# Nanobody edits against a MazG domain protein

The target was the NTP pyrophosphohydrolase MazG putative catalytic core domain-containing protein.

Target sequence: MSDCSSDIRARRRSVEVGSVAVFPDAKADKDQARKILEEAAEAFGAWQRYASDVETGEGMGFPRHARVTGSFDDLADELADVVTACMNMACAIGIVDFTARMEECAKRNRTRGRM

Starting nanobody, numbered sequentially along the chain: QVQLQESGGGVVGPGGSLRLACAFSGRTFGPIYMAWFRQTPGEERDFVAAIHLGLEKTSYGDFVEGRFTITRDNAKNTVNLQMNFLKPEDTADYYCAALVPRATGGLRPYWGQGTQVTVSS

Folding the sequences together gives this model.
Amino acid sequence: MSDCSSDIRARRRSVEVGSVAVFPDAKADKDQARKILEEAAEAFGAWQRYASDVETGEGMGFPRHARVTGSFDDLADELADVVTACMNMACAIGIVDFTARMEECAKRNRTRGRM
Amino acid sequence: QVQLQESGGGVVGPGGSLRLACAFSGRTFGPIYMAWFRQTPGEERDFVAAIHLGLEKTSYGDFVEGRFTITRDNAKNTVNLQMNFLKPEDTADYYCAALVPRATGGLRPYWGQGTQVTVSS
Repeated sequence: MSDCSSDIRARRRSVEVGSVAVFPDAKADKDQARKILEEAAEAFGAWQRYASDVETGEGMGFPRHARVTGSFDDLADELADVVTACMNMACAIGIVDFTARMEECAKRNRTRGRM
Repeated sequence: QVQLQESGGGVVGPGGSLRLACAFSGRTFGPIYMAWFRQTPGEERDFVAAIHLGLEKTSYGDFVEGRFTITRDNAKNTVNLQMNFLKPEDTADYYCAALVPRATGGLRPYWGQGTQVTVSS
């Protein structure tokens, strides 16, 4: 099991996703493509709020962690929404097993020195 | 299961140095935040330093004035507090703290047991 917050080797970190439930009426159309952009924008906004809450909570001890918990959960939810929007499009264009695509993506990133 | 293990406290003269370490161990998720707080009897805990492991940012309480440095050890989920130019005012119990994600959502706080730092002539 991979642990994103712990990296003894610095090279072999991963996130387990499992199967992603898709919407039964997802279509490979302009609206579905725009949904990906919308969810990405929401994830960015959620990250901004999370980062701000982390910075403002540091001097106040752990009573302030409730706000960070909320914005952490909001960010996590928006990331799940981005993944779902992407998988709705993938399923709509006929891709039901994304593993090979993710492996090729990882190869490209290794080639580019990002991994 | 989840534990914070503090080490490095002790007695030192004014102007001296100490290095505190805090190791997090757990089964599932590591912390997103690790910090040091300090406390003198009868007072609330004061923020000393923090490192945000996912954001890779550090911050310090105003009284630190550049004398302390928090760093992440390349070892798993371990942070160190290098304390230089110690003053008698730095005498306190120093507590490690962490926020850890839960699989069901949310973040859970953990506190260490504390390690005493005493600065005396």

All structures and outcomes here were computed rather than measured, and real binding may differ.

## Round 1: H52->K + A98->G + L107->Y

The binder's H52 in CDR2 rested against target V54. In CDR3, A98 grazed target F62, and L107 lay against target V68, T69 and F72. The predicted verdict on this variant was detrimental.

No reliable pose emerged, and the starting sequence remained the working design. Tyrosine may have been too bulky for the leucine's site, but the edits could not be separated.

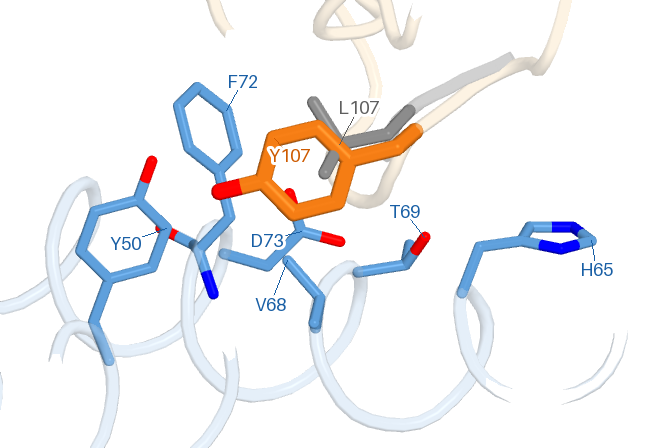
L107->Y laid onto the earlier pose near target V68, T69 and F72, with the old side chain gray, the new one orange and target residues blue. In every panel, a dashed line is a polar contact in that particular model; only those that persist from model to model count as bonds in the text.

## Round 2: G106->Y + L107->Y

In CDR3, G106 made a backbone hydrogen bond to target D73, beside the nonpolar contacts of L107. Predicted binding worsened with the two tyrosines.

Again the binder found no dependable placement. Two large rings probably crowded a stretch that ran close to the target helix, and both were dropped.

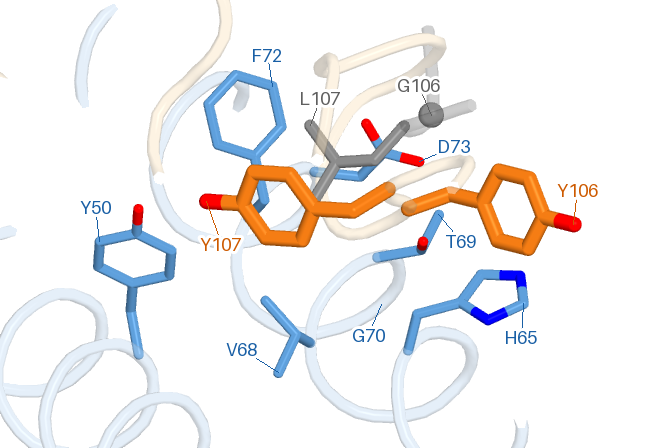
G106->Y + L107->Y laid onto the earlier pose near target T69, F72 and D73.

## Round 3: G105->R

G105 in CDR3 only brushed target D73. Arginine was modelled here and appeared to enhance binding.

The pose shifted, and R105 lay against target D73 and formed salt bridges with both D73 and D77. These acids sit about one helical turn apart, which likely suited a long, positively charged side chain. The edit joined the working design.

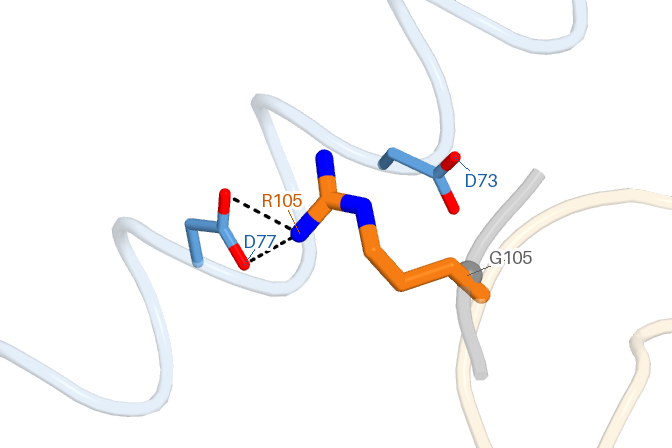
G105->R with target D73 and D77.

## Round 4: R102->V + P109->E

Both positions were in CDR3, where R102 had no stable target contact and P109 rested on target H65. With these edits, the binder was predicted to bind more tightly.

V102 also stayed clear of the target, while E109 lay against target F62. The contacts did not explain the gain or show which edit supplied it. Both were kept.

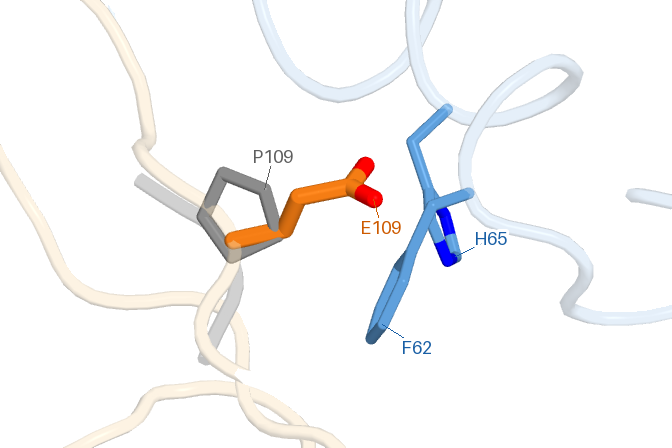
P109->E with target F62 and H65.

## Round 5: L99->P

L99 in CDR3 lay against target F62 and H65. Relative to the working design, proline made the predicted interaction weaker.

P99 still reached target F62 but not H65. Besides covering less surface, proline restricts the backbone and lacks an amide hydrogen, which may have distorted the base of the loop. Leucine stayed.

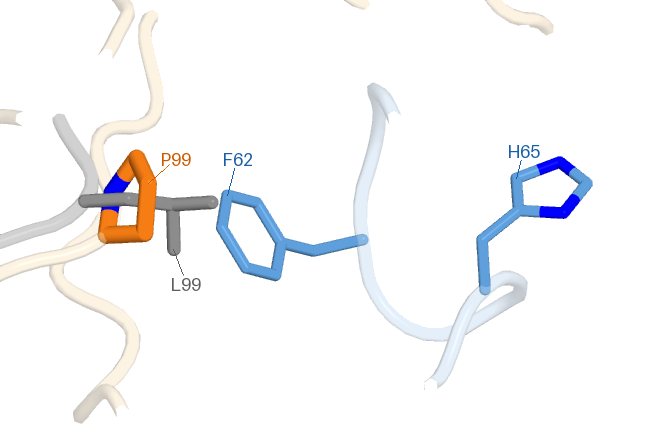
L99->P with target F62 and H65.

## Round 6: L99->I

The same leucine, touching target F62 and H65, was exchanged for its isomer. The edit was predicted to be inconsequential.

I99 kept both contacts, suggesting that a similarly sized nonpolar side chain could serve despite different branching. The working design was unchanged.

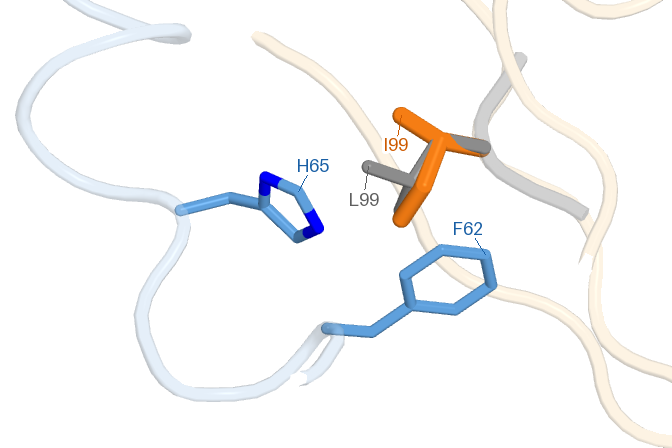
L99->I with target F62 and H65.

## Round 7: G106->A

This edit added a methyl group to the CDR3 glycine whose backbone bonded to target D73. Predicted binding worsened sharply.

The model could not place the binder with confidence. Glycine fits tight spaces and adopts backbone angles that other residues disfavor, and either property could have mattered here. G106 was retained.

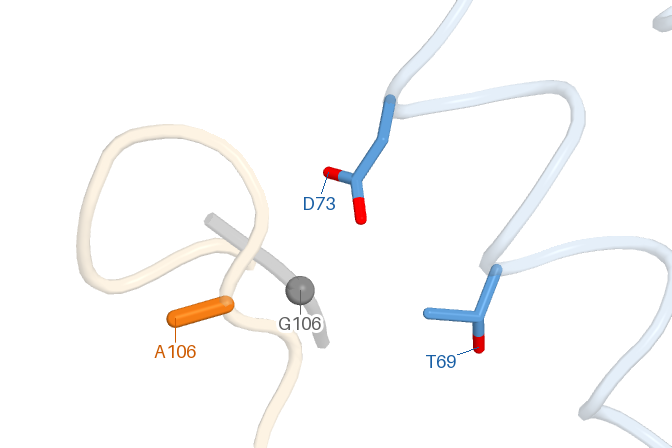
G106->A laid onto the earlier pose near target T69 and D73.

## Round 8: G30->Y + Y33->A

In CDR1, G30 had no lasting target contact, and Y33 skimmed target V54 and V68. The modelled pair appeared to enhance binding.

The binder resettled, with Y30 grazing target R13 and A33 against target F62. Binder S59 also gained contact with target M60, and binder E109 with target P63. Removing the large ring at 33 may have let this target loop nestle closer, although neither edit was tested alone. Both were carried forward.

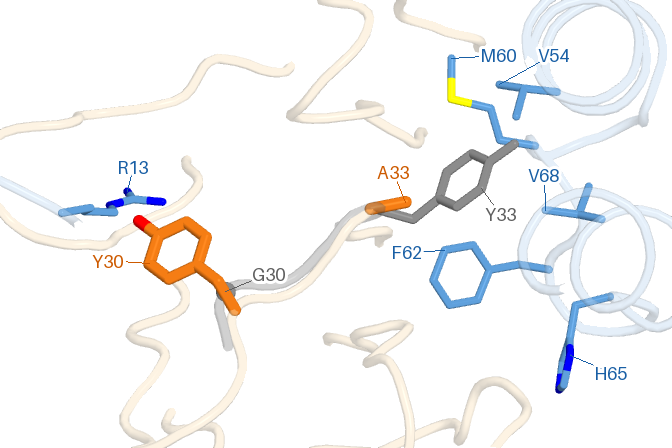
G30->Y + Y33->A with target R13, V54, M60, F62 and V68.

## Round 9: Y30->W + R105->M + E109->W

Binder Y30 grazed target R13, R105 paired with target D73 and D77, and E109 lay against target P63 and H65. With these edits, the binder was expected to bind far less tightly.

In a shifted pose, W30 met target A10, W109 met target G61 and H65, and neutral M105 only brushed D73. Binder A35 and F37 lost target F62, while binder F47 traded target G59 for F62. The lost salt bridges and disturbed packing both probably contributed, and nothing was kept.

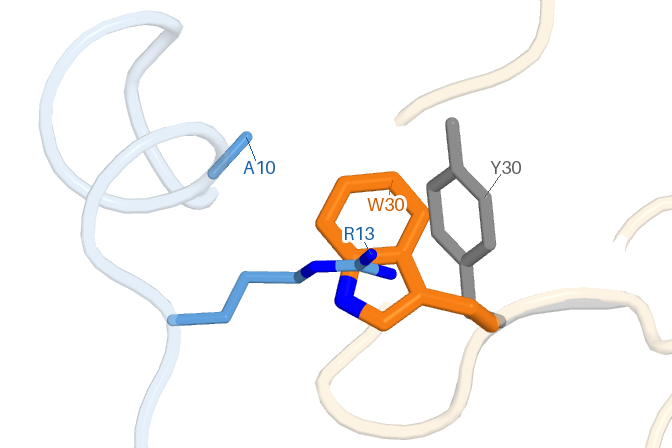
Y30->W with target A10 and R13.

## Round 10: R108->K

R108 in CDR3 made no persistent target contact. Relative to the working design, lysine made the predicted interaction neither stronger nor weaker.

K108 preserved the charge and likewise stayed off the target, so little probably changed at the interface. Arginine remained.

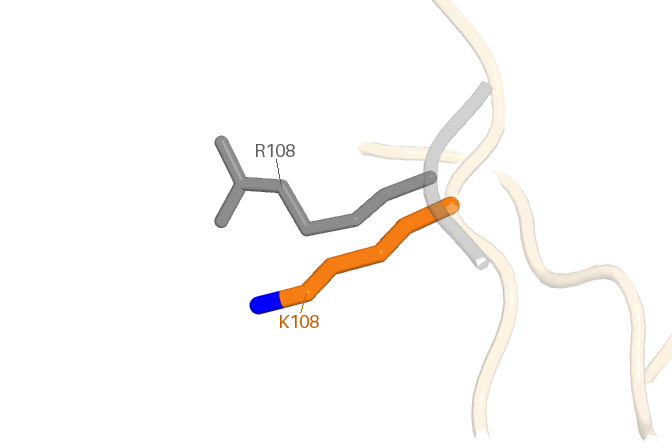
R108->K, with no target residue close enough to draw.

## Round 11: Y30->I + R105->G

Binder Y30 lightly touched target R13, and R105 bridged target D73 and D77. The computed verdict on this pair was detrimental.

I30 sat more fully against R13, but G105 made only glancing contact with D73. Because this undid the edit isolated in round 3, the missing salt bridges were the likelier cause. The pair was discarded.

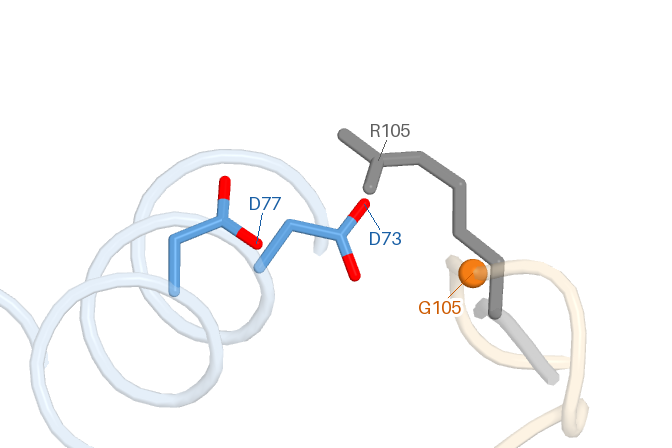
R105->G with target D73 and D77.

## Round 12: Y30->I + T58->A + R105->G

The previous pair was combined with an edit at T58 in CDR2, which grazed target M60. Predicted binding worsened.

The pose moved, I30 had no stable contact, and A58 still just reached M60. G105 again offered nothing to pair with the target's aspartates, the most plausible reason for the decline. The working design stood.

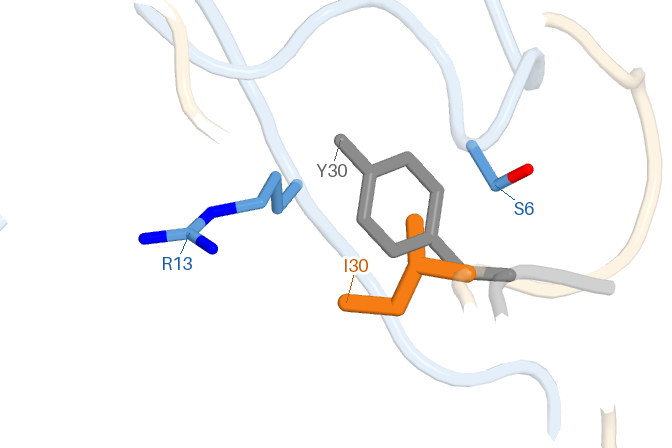
Y30->I with target S6 and R13.

## Round 13: G106->A

Alanine was modelled again at the glycine bonded to target D73, now with the round 8 edits present. It appeared to impair binding.

The loss was smaller than in round 7, but A106 kept no stable target contact. This supported the idea that even a methyl group disturbed the backbone's approach to D73. Glycine stayed.

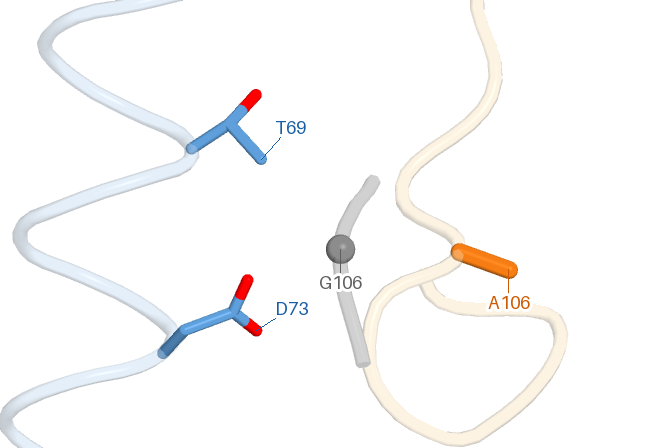
G106->A with target T69 and D73.

## Round 14: A33->I + R105->G + E109->A

Binder A33 touched target F62, R105 paired with the two target aspartates, and E109 lay against target P63 and H65. With these edits, the binder was predicted to bind less tightly.

The pose changed, bringing I33 against target M60 and A109 against F62, while G105 only skimmed D73. Losing the salt bridges could account for the decline, leaving the other edits' effects uncertain. None was kept.

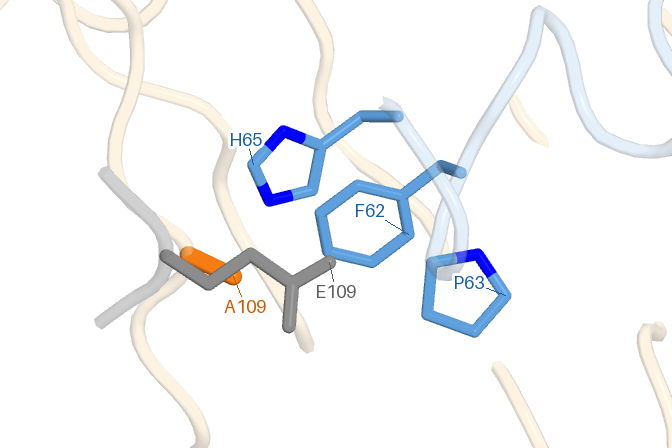
E109->A with target F62, P63 and H65.

## Round 15: P101->F + E109->I

In CDR3, P101 rested on target F72, and E109 on target P63 and H65. Relative to the working design, the pair made the predicted interaction much weaker.

No trustworthy pose remained to explain the result. Phenylalanine may have crowded target F72 or removed a proline that shaped the loop, but I109 could also have contributed. Both were dropped.

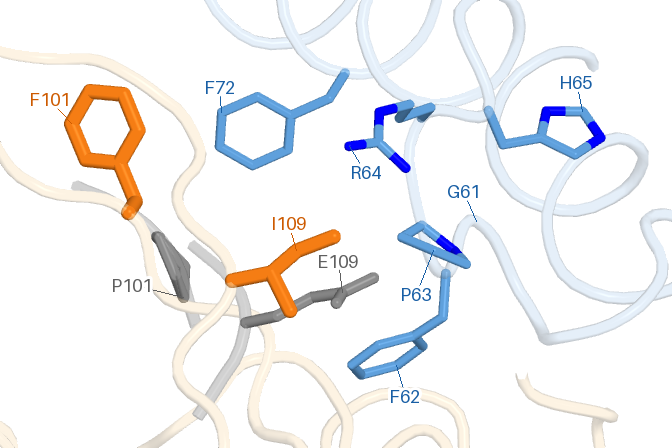
P101->F + E109->I with target F62, P63, H65 and F72.

## Round 16: T28->D + G54->A + L99->N

Neither T28 in CDR1 nor G54 in CDR2 made a stable target contact, while L99 touched target F62 and H65. The predicted verdict on this variant was beneficial.

In an altered pose, D28 formed a salt bridge with target R12, and A54 stayed off the target. N99 kept F62 but not H65, and binder L107 lost target T69. The new charge pair may have outweighed these losses, though no edit was isolated. All three entered the working design.

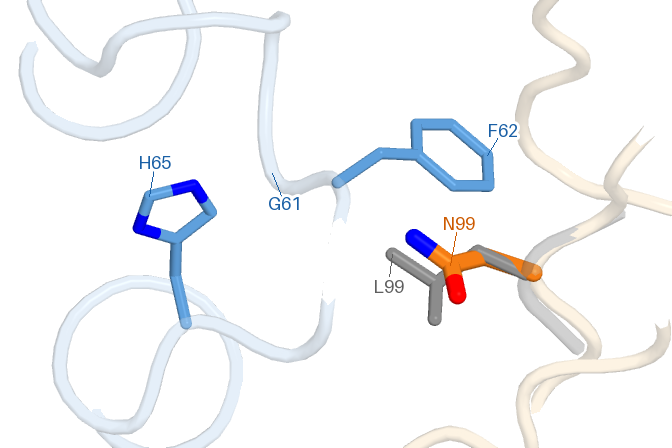
L99->N with target G61, F62 and H65.

## Round 17: T58->I + R108->K

Binder T58 grazed target M60, and R108 had no lasting contact. Predicted binding held with this pair.

I58 still only brushed M60, and K108 stayed clear, suggesting that both positions were peripheral. Binder Y30 gained target I8 and binder L55 gained target Y50, without evident benefit. Neither edit was adopted.

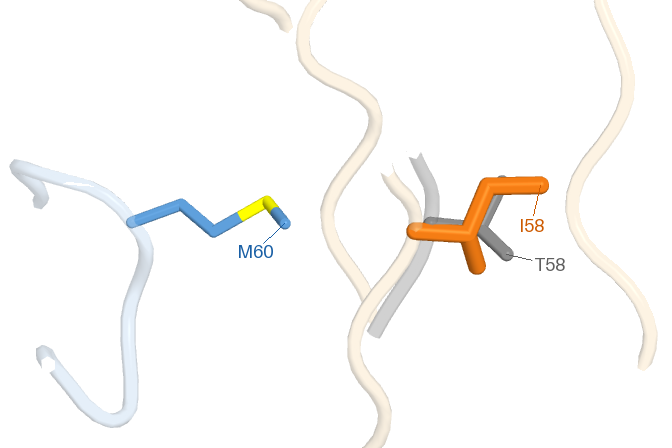
T58->I with target M60.

## Round 18: T58->I + T104->G

The edit beside target M60 was paired with one at T104, a CDR3 residue with no stable target contact. The modelled pair appeared to leave binding unaffected.

I58 again skimmed M60, G104 stayed off the target, and binder Y30 picked up target I8. Neither edited position seemed to carry much of the interface, and the working design stood.

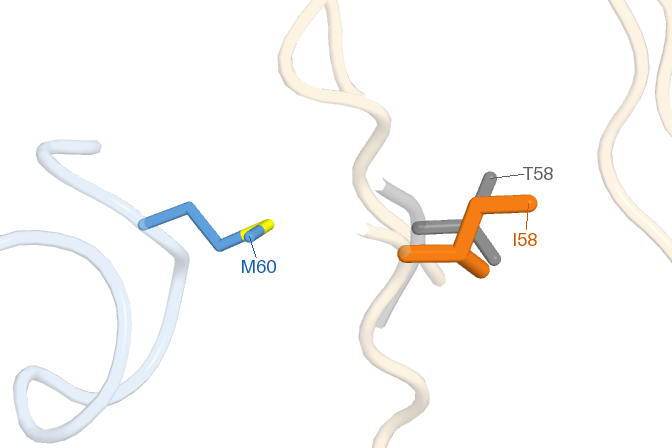
T58->I with target M60.

## The final design and what the target favors

The best design came from round 16 and carried T28->D + G30->Y + Y33->A + G54->A + L99->N + R102->V + G105->R + P109->E. It was predicted to bind far better than the start, with moderate confidence in the modelled interface.

Final sequence: QVQLQESGGGVVGPGGSLRLACAFSGRDFYPIAMAWFRQTPGEERDFVAAIHLALEKTSYGDFVEGRFTITRDNAKNTVNLQMNFLKPEDTADYYCAANVPVATRGLREYWGQGTQVTVSS

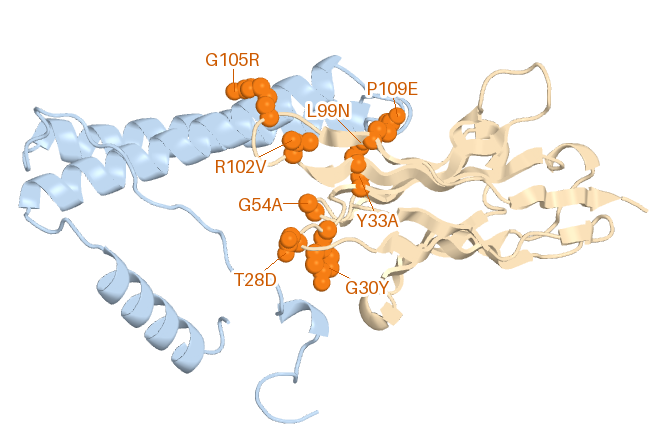
The final complex, with the target pale blue, the binder pale orange and side chains that differ from the start as orange spheres.

The predictions most clearly favored arginine at binder 105, paired with target D73 and D77, and glycine at 106, with its backbone bonded to D73. Beside them, the nonpolar I32, P101 and L107 covered target F72.

The target's loop around F62 was met by binder A33, A35, F37, A97, N99 and E109, with E109 also hydrogen bonding to the backbone of target R64. On the preceding target helix, binder L55 covered W47, A51 and V54, binder H52 hydrogen bonded to Y50, and binder K57 paired with E55. A small residue at 33 and acids at 109 and at 28, the latter facing target R12, were favored only within combined edits.

The predictions argued against removing the charge at 105, adding a side chain at 106 or placing proline at 99. Aromatic replacements at 101, 107 and 109 also fared poorly, though always alongside other edits, while changes at 58, 104 and 108 offered no evident gain.